# A helical minibinder, one side chain at a time

The starting design is a 92-residue minibinder that lays two helices against a mostly helical face of its target, a putative N-(deoxy)ribosyltransferase-like protein from Pseudomonadota.

Target sequence: MKRIYVAGPMSGLPELNYPAFNAKTAELRAAGHHVENPAENDPPKCESWLGYMRLSVAQIATCDAIYLLPGWSKSKGACIEHQLAVGLGLEVITAQIQEYEASHG

Starting design: SPNEARLARLQKKLARLNGKAQPYLDRFMAIEAESKEVVAAGGEGAEERAAELEKEFQETADKFHEVYQPVEKTDDKITKTEFKIAAERAAQ

Predicted complex (target, then binder):
Amino acid sequence: MKRIYVAGPMSGLPELNYPAFNAKTAELRAAGHHVENPAENDPPKCESWLGYMRLSVAQIATCDAIYLLPGWSKSKGACIEHQLAVGLGLEVITAQIQEYEASHG
Amino acid sequence: SPNEARLARLQKKLARLNGKAQPYLDRFMAIEAESKEVVAAGGEGAEERAAELEKEFQETADKFHEVYQPVEKTDDKITKTEFKIAAERAAQ
Repeated sequence: MKRIYVAGPMSGLPELNYPAFNAKTAELRAAGHHVENPAENDPPKCESWLGYMRLSVAQIATCDAIYLLPGWSKSKGACIEHQLAVGLGLEVITAQIQEYEASHG
Repeated sequence: SPNEARLARLQKKLARLNGKAQPYLDRFMAIEAESKEVVAAGGEGAEERAAELEKEFQETADKFHEVYQPVEKTDDKITKTEFKIAAERAAQ
């Protein structure tokens, strides 16, 4: 049981990449984890990028791990979230790590 | 082992990359904290100050993004190397 924040690219992708966020969230919840999924957030009153980042900071502060969707390094927001998570000592999970663990080696 | 030596080199590289990125994270946190205070306090000049913080955040994010690009590749290599080490240990 972990508390997991999902990070990844949104801008410039079909449907803001929400299907990828939502699919991973459903998978992680089915595995028994608590998930903070930014695709499910209500817009902040200030709809600026900094307003959205304030929401992300608050969510990440409650988590034990960050899950990084493919392509996260192309997203300025996801990169900031990654650096914050590392600084807070959160576990970092990627699709590559998850694939390895699922294969049983 | 050769893979353990490679992991150590990659971890050292990642530490250098994170060190270059750290001042940007510090600035992001400072901007976020002030933005939170400005929004909570409100009043005259709050909208103008919030706009200034938004602009600085964006400019800082652009520079940070350029510095942080090698991190994903380095993390990927670290992960692959860790898998190789785990496989080596399981075979012993």

The binder's second helix runs from target W49 and L50, past the stretch from W72 to Q83, and out to Y100. Its first helix lies alongside, meeting target L50, R54, I80, Q83 and L84. All structures and effects here come from comparing computed models, and none is measured. Each candidate makes one substitution in the incumbent, the best binder design so far.

## Along the paired helices

What does E72D do to a glutamate that rests on target W72 and S73 and hydrogen-bonds to S73? It is predicted to destabilize the complex. Aspartate keeps the charge and the same partners, so the contacts don't explain the loss, though its shorter reach may matter.

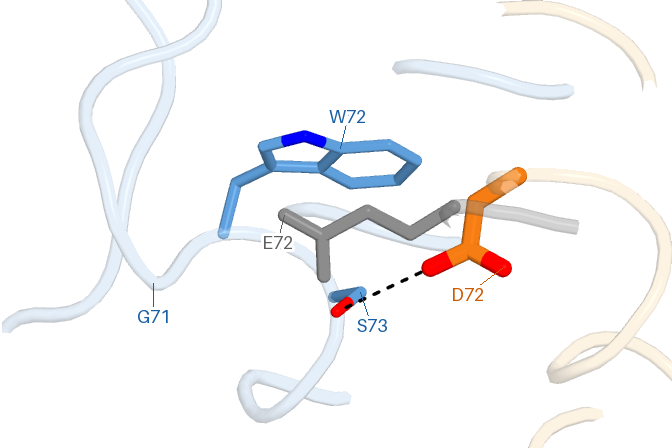
E72D beside target G71, W72 and S73, with the old side chain gray, the new one orange and target residues blue. Each close-up shows one of several predicted models, with close polar atoms joined by dashes; the text goes by what most predictions agree on, which may be fewer bonds.

How does F57I fare, replacing a ring that touches target W49, L50, M53 and I80? The predicted effect is positive, and this candidate becomes the incumbent. Isoleucine keeps only W49 and L50, but binder F28 now reaches target W49 and M53, and binder Q22 hydrogen-bonds to target Q83. The smaller side chain probably lets the neighboring ring settle in.

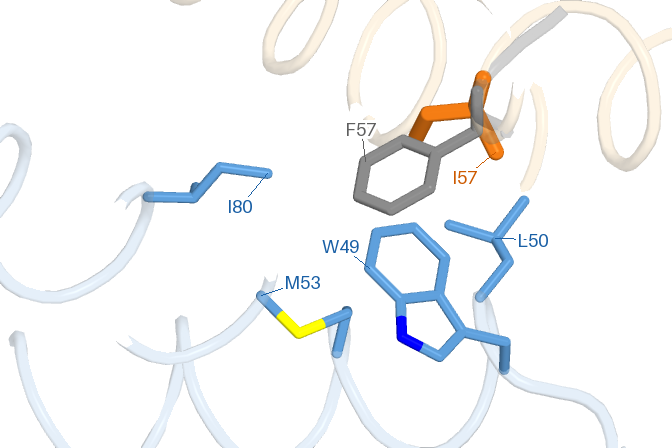
F57I among target W49, L50, M53 and I80.

What about L25V, which shortens a first-helix leucine lying against target Q83? It is expected to hurt. Valine still touches Q83, leaving no clear cause among the contacts, although it is generally less comfortable in a helix than leucine.

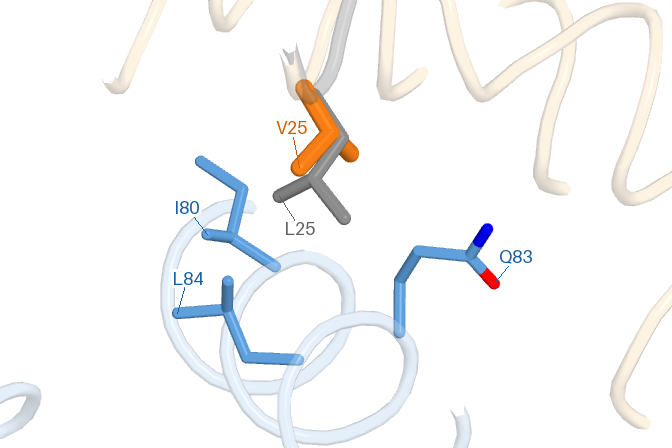
L25V near target I80, Q83 and L84.

## Around target W49 and I80

Binder E54 hydrogen-bonds to target S48 and the backbone of W49 and L50, so what follows from E54V? The substitution is predicted to be very harmful, and the binder can no longer be placed with confidence. Glutamate likely caps the exposed backbone amides at the start of a target helix, which a valine side chain cannot do.

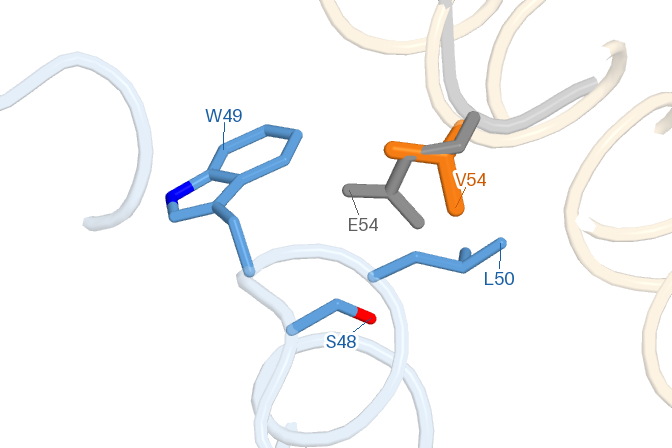
E54V beside target S48, W49 and L50.

How is F64Y received, adding a hydroxyl to the ring that sits on target C79, I80 and Q83? Its predicted effect is strongly negative, and no reliable arrangement of the pair emerges. This largely nonpolar patch may offer the hydroxyl neither room nor a suitable partner.

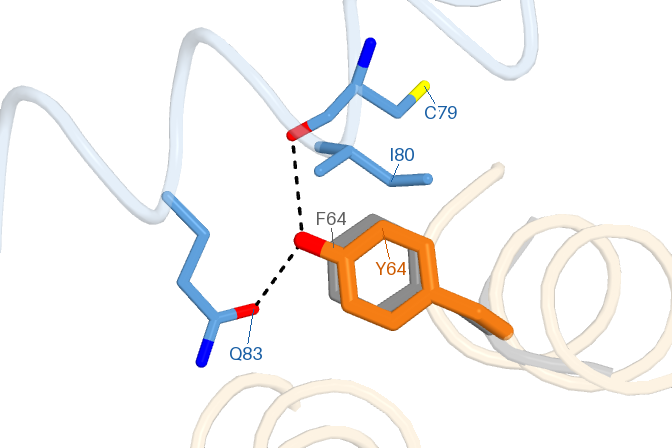
F64Y against target C79, I80 and Q83.

What happens when F28D puts an acid in place of the ring touching target W49, M53 and I80? It is predicted to destabilize the complex severely, leaving the binder's position uncertain. Losing a large hydrophobic surface while pushing a charge toward greasy neighbors is the likely cause.

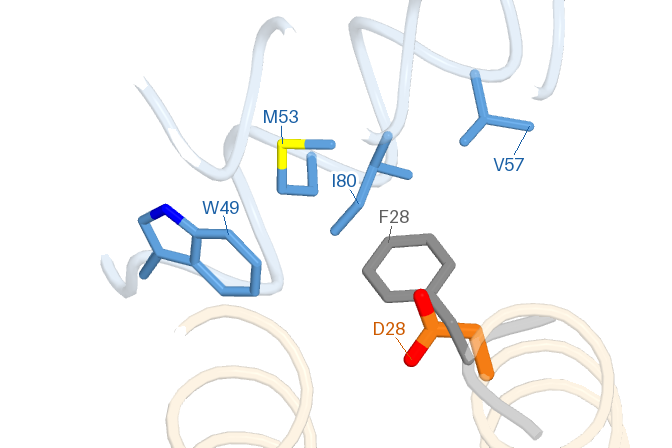
F28D, laid onto the incumbent's pose, with target W49, M53, V57 and I80.

## Toward the edges of the site

Binder S35 touches target L50 and hydrogen-bonds to R54, so what does S35E bring? It is predicted to be harmless but no better, and the incumbent stays. The glutamate forms a salt bridge with R54, while binder E54 loses its hydrogen bonds to target S48, W49 and L50. Gains and losses may simply cancel.

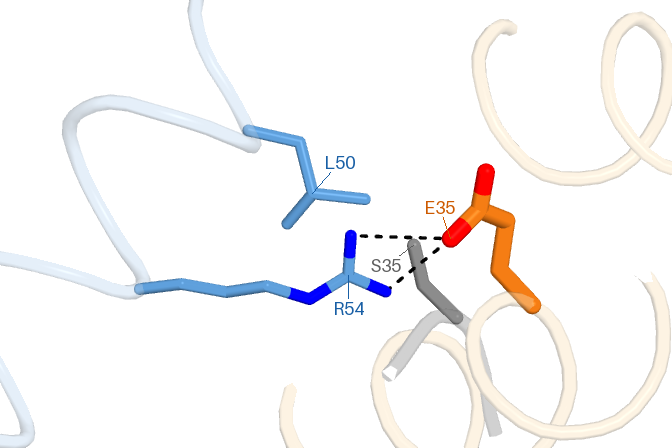
S35E beside target L50 and R54.

What of E72K, reversing the charge on a residue that now hydrogen-bonds to the target backbone at G71, W72 and S73, and to the S73 side chain? This is expected to hurt badly. Lysine still lies against W72 and S73 but makes none of those bonds, suggesting that the site suits a carboxylate held at glutamate's length.

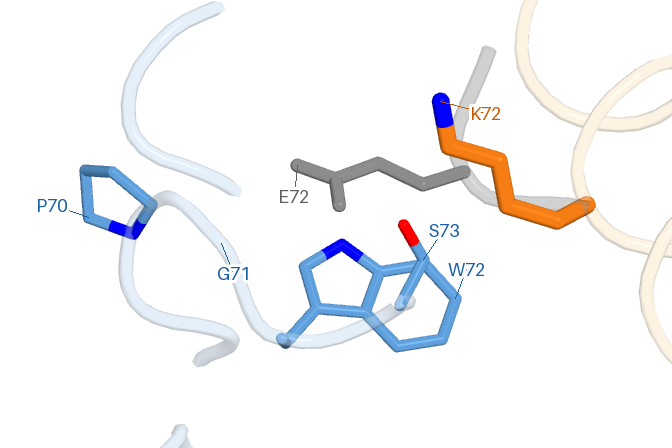
E72K beside target P70, G71, W72 and S73.

Does F83A matter, removing the ring that meets target Y100 far along the second helix? The predicted effect is neutral, and the substitution is not kept. Alanine still touches Y100, so the ring seems to add little at this edge.

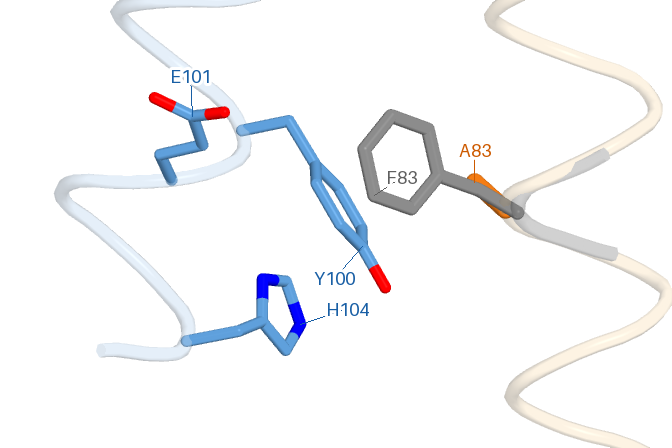
F83A near target Y100, E101 and H104.

And M29V, at a methionine that only grazes target V57 and L84? It is predicted to be harmful. Valine makes no lasting contact with the target, and binder S35 loses its hydrogen bond to target R54. A short, branched side chain may subtly disturb how the first helix sits.

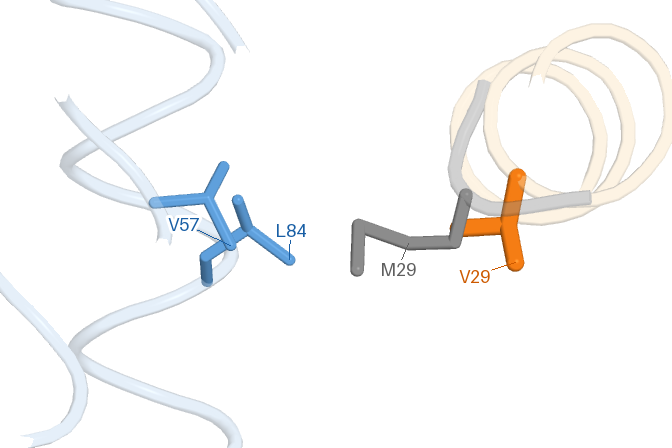
M29V near target V57 and L84.

## Facing the target helix that carries Q83

What does F64R do in place of the ring covering target C79, I80 and Q83? It is predicted to destabilize the complex greatly, and the model finds no trustworthy placement. Taken with the tyrosine result, this suggests a snug site with little tolerance for polar groups.

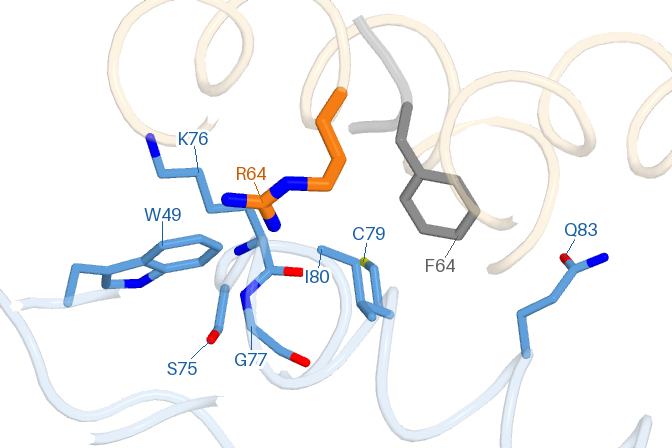
F64R, laid onto the incumbent's pose, with target residues including K76, C79, I80 and Q83.

Binder Y68 touches target W72, C79, H82 and Q83 and hydrogen-bonds to H82, so how does Y68F compare? The predicted effect is negative. Phenylalanine stays against W72, C79 and H82 but loses the hydrogen bond and the Q83 contact, and binder Q22 and Q69 lose hydrogen bonds too. The hydroxyl probably helps hold this region in register.

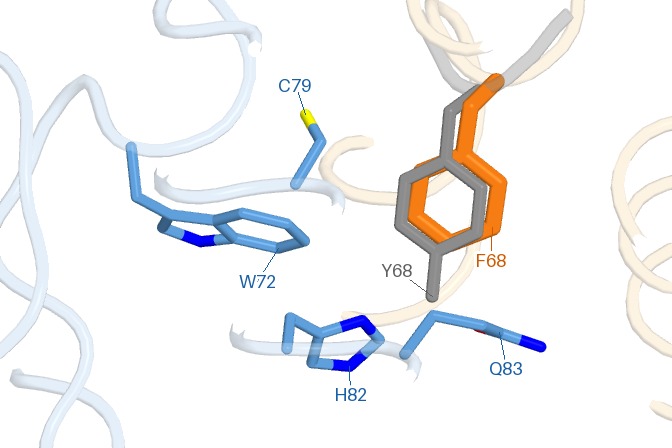
Y68F among target W72, C79, H82 and Q83.

What comes of N18Q, lengthening a first-helix asparagine that just brushes target Q83? It is predicted to stabilize the complex and joins F57I in the incumbent. Glutamine rests against Q83, with a hydrogen bond involving backbone, and binder M29 now meets target V57. The extra methylene plausibly closes a small gap.

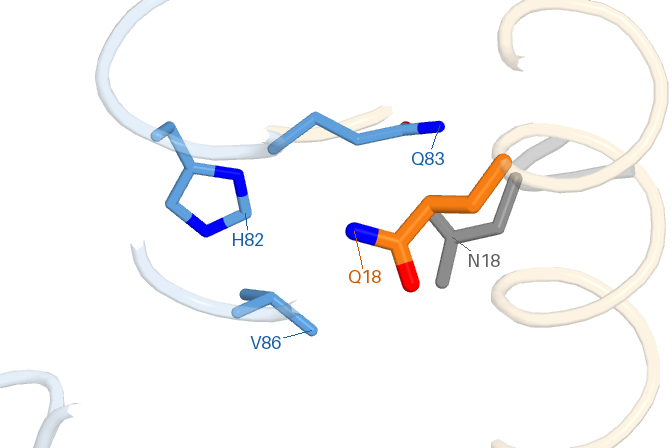
N18Q near target H82, Q83 and V86.

## Across target M53, I80 and L84

With glutamine installed, what if I57F returns the original ring to the spot where isoleucine touches target W49 and L50? The reversal is expected to hurt. The ring adds target M53, but binder F28 loses target W49 and binder M29 loses target V57. This fits the idea that rings at binder positions 28 and 57 compete for space.

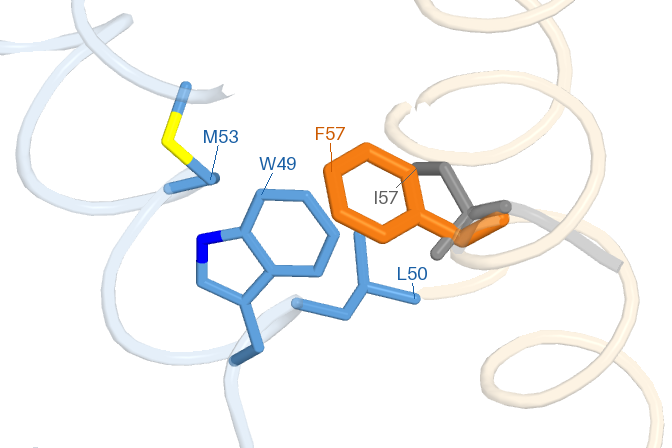
I57F beside target W49, L50 and M53.

How about F28L, a smaller hydrophobic residue for the ring spanning target W49, M53 and I80? Here the predicted effect is negative. Leucine holds only I80, and although binder I57 picks up target M53, the patch appears to need the breadth of an aromatic ring at position 28.

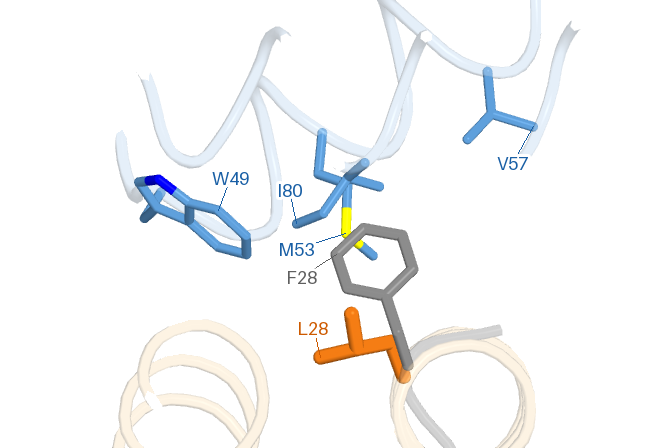
F28L among target W49, M53, V57 and I80.

What does L25F change by enlarging the leucine next to target Q83? It is expected neither to help nor to hurt, so leucine stays. The ring adds target I80 and L84, but binder Q18 and M29 lose packing, and binder E32 loses its salt bridge to target R54. The extra bulk seems to trade some contacts for others.

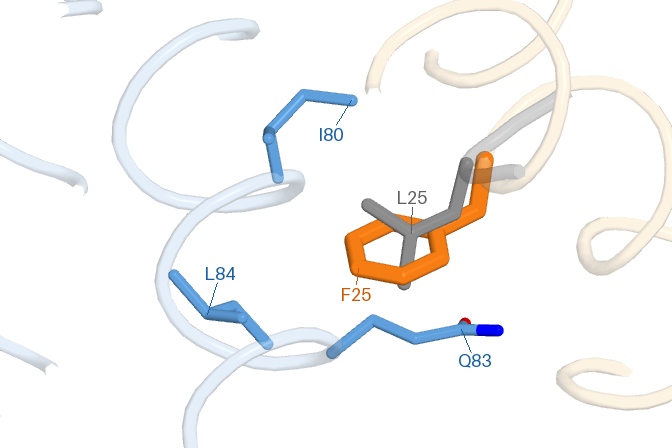
L25F against target I80, Q83 and L84.

## Near target H82, R54 and S73

Binder Y68 now hydrogen-bonds to target H82 and Q83 while touching W72 and C79, so where does Y68L lead? It is predicted to be very harmful. Leucine only skims C79 and Q83, and the tyrosine's hydrogen bonds are gone. Since phenylalanine has a milder effect on an earlier incumbent, both ring and hydroxyl probably contribute.

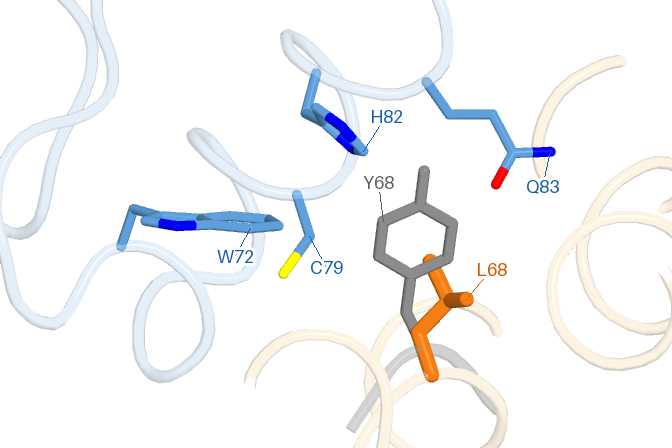
Y68L among target W72, C79, H82 and Q83.

What is the effect of E32V, at a glutamate that touches target L50 and forms a salt bridge with R54? It is predicted to be helpful and is carried into the incumbent. Valine makes only glancing contact with L50 and R54, and binder S35 and K36 lose interactions with R54 as well. The contacts don't account for the gain.

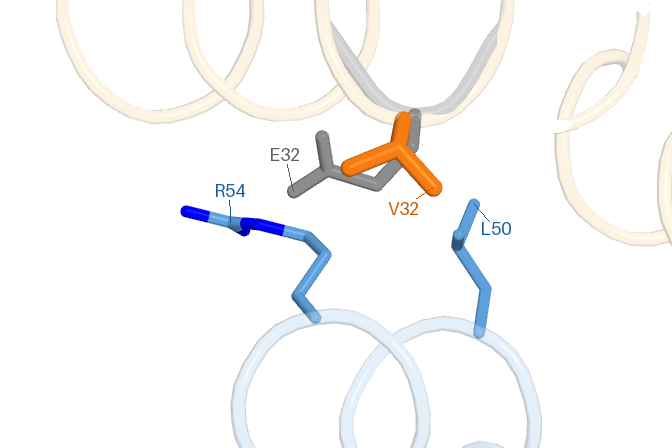
E32V beside target L50 and R54.

How does H65E play out, replacing a histidine that hydrogen-bonds to the backbone of target S73 and nestles against K74, S75, K76 and C79? The predicted effect is large and negative. Glutamate keeps only K76, and binder E72 loses its bond to the backbone of target W72. Nearby lysines might seem to invite an acid, but histidine's shape and hydrogen bonding apparently count for more.

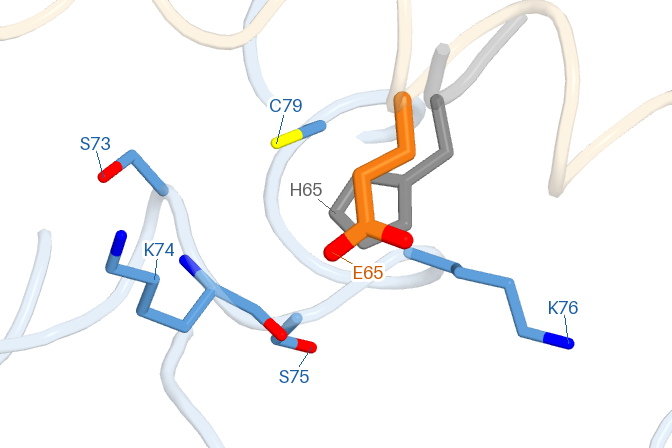
H65E beside target S73, K74, S75, K76 and C79.

## What the target's surface asks for

The best design overall carries N18Q/E32V/F57I. It is modelled with confidence, and its predicted interface is far better than that of the starting design.

Final design: SPNEARLARLQKKLARLQGKAQPYLDRFMAIVAESKEVVAAGGEGAEERAAELEKEIQETADKFHEVYQPVEKTDDKITKTEFKIAAERAAQ

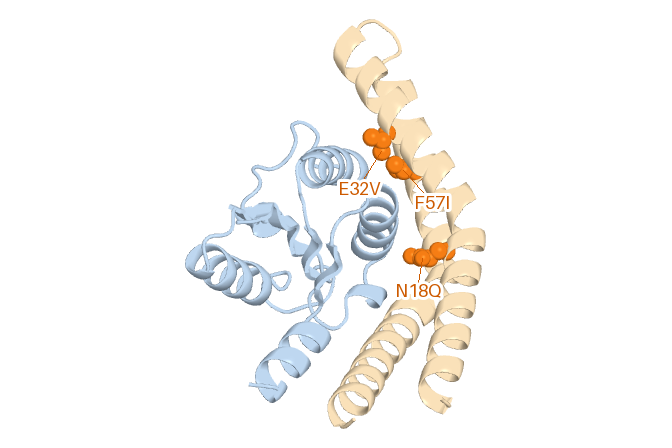
The final complex, with the target pale blue, the binder pale orange and the N18Q/E32V/F57I side chains as orange spheres.

The predictions favor a hydrophobic center, with binder F28 over target W49, M53 and I80, and binder F64 over target C79, I80 and Q83. Beside them, isoleucine suits position 57 better than another phenylalanine. Around that center, they favor well-placed hydrogen bonds: binder E54 to the target backbone at W49 and L50, binder H65 and E72 to the region around target S73, binder Y68 to target H82 and Q83, and binder Q18 to target Q83.

The models argue against charge or added polarity at the central phenylalanines, against shortening or reversing binder E72, against an acid at 65, against stripping the hydroxyl or ring from Y68, and against valine at 25, 29 or 54. Binder positions 35 and 83 tolerate the substitutions tried. A salt bridge to target R54 appears optional, since adding one at binder position 35 brings no predicted gain and valine is favored over glutamate at 32.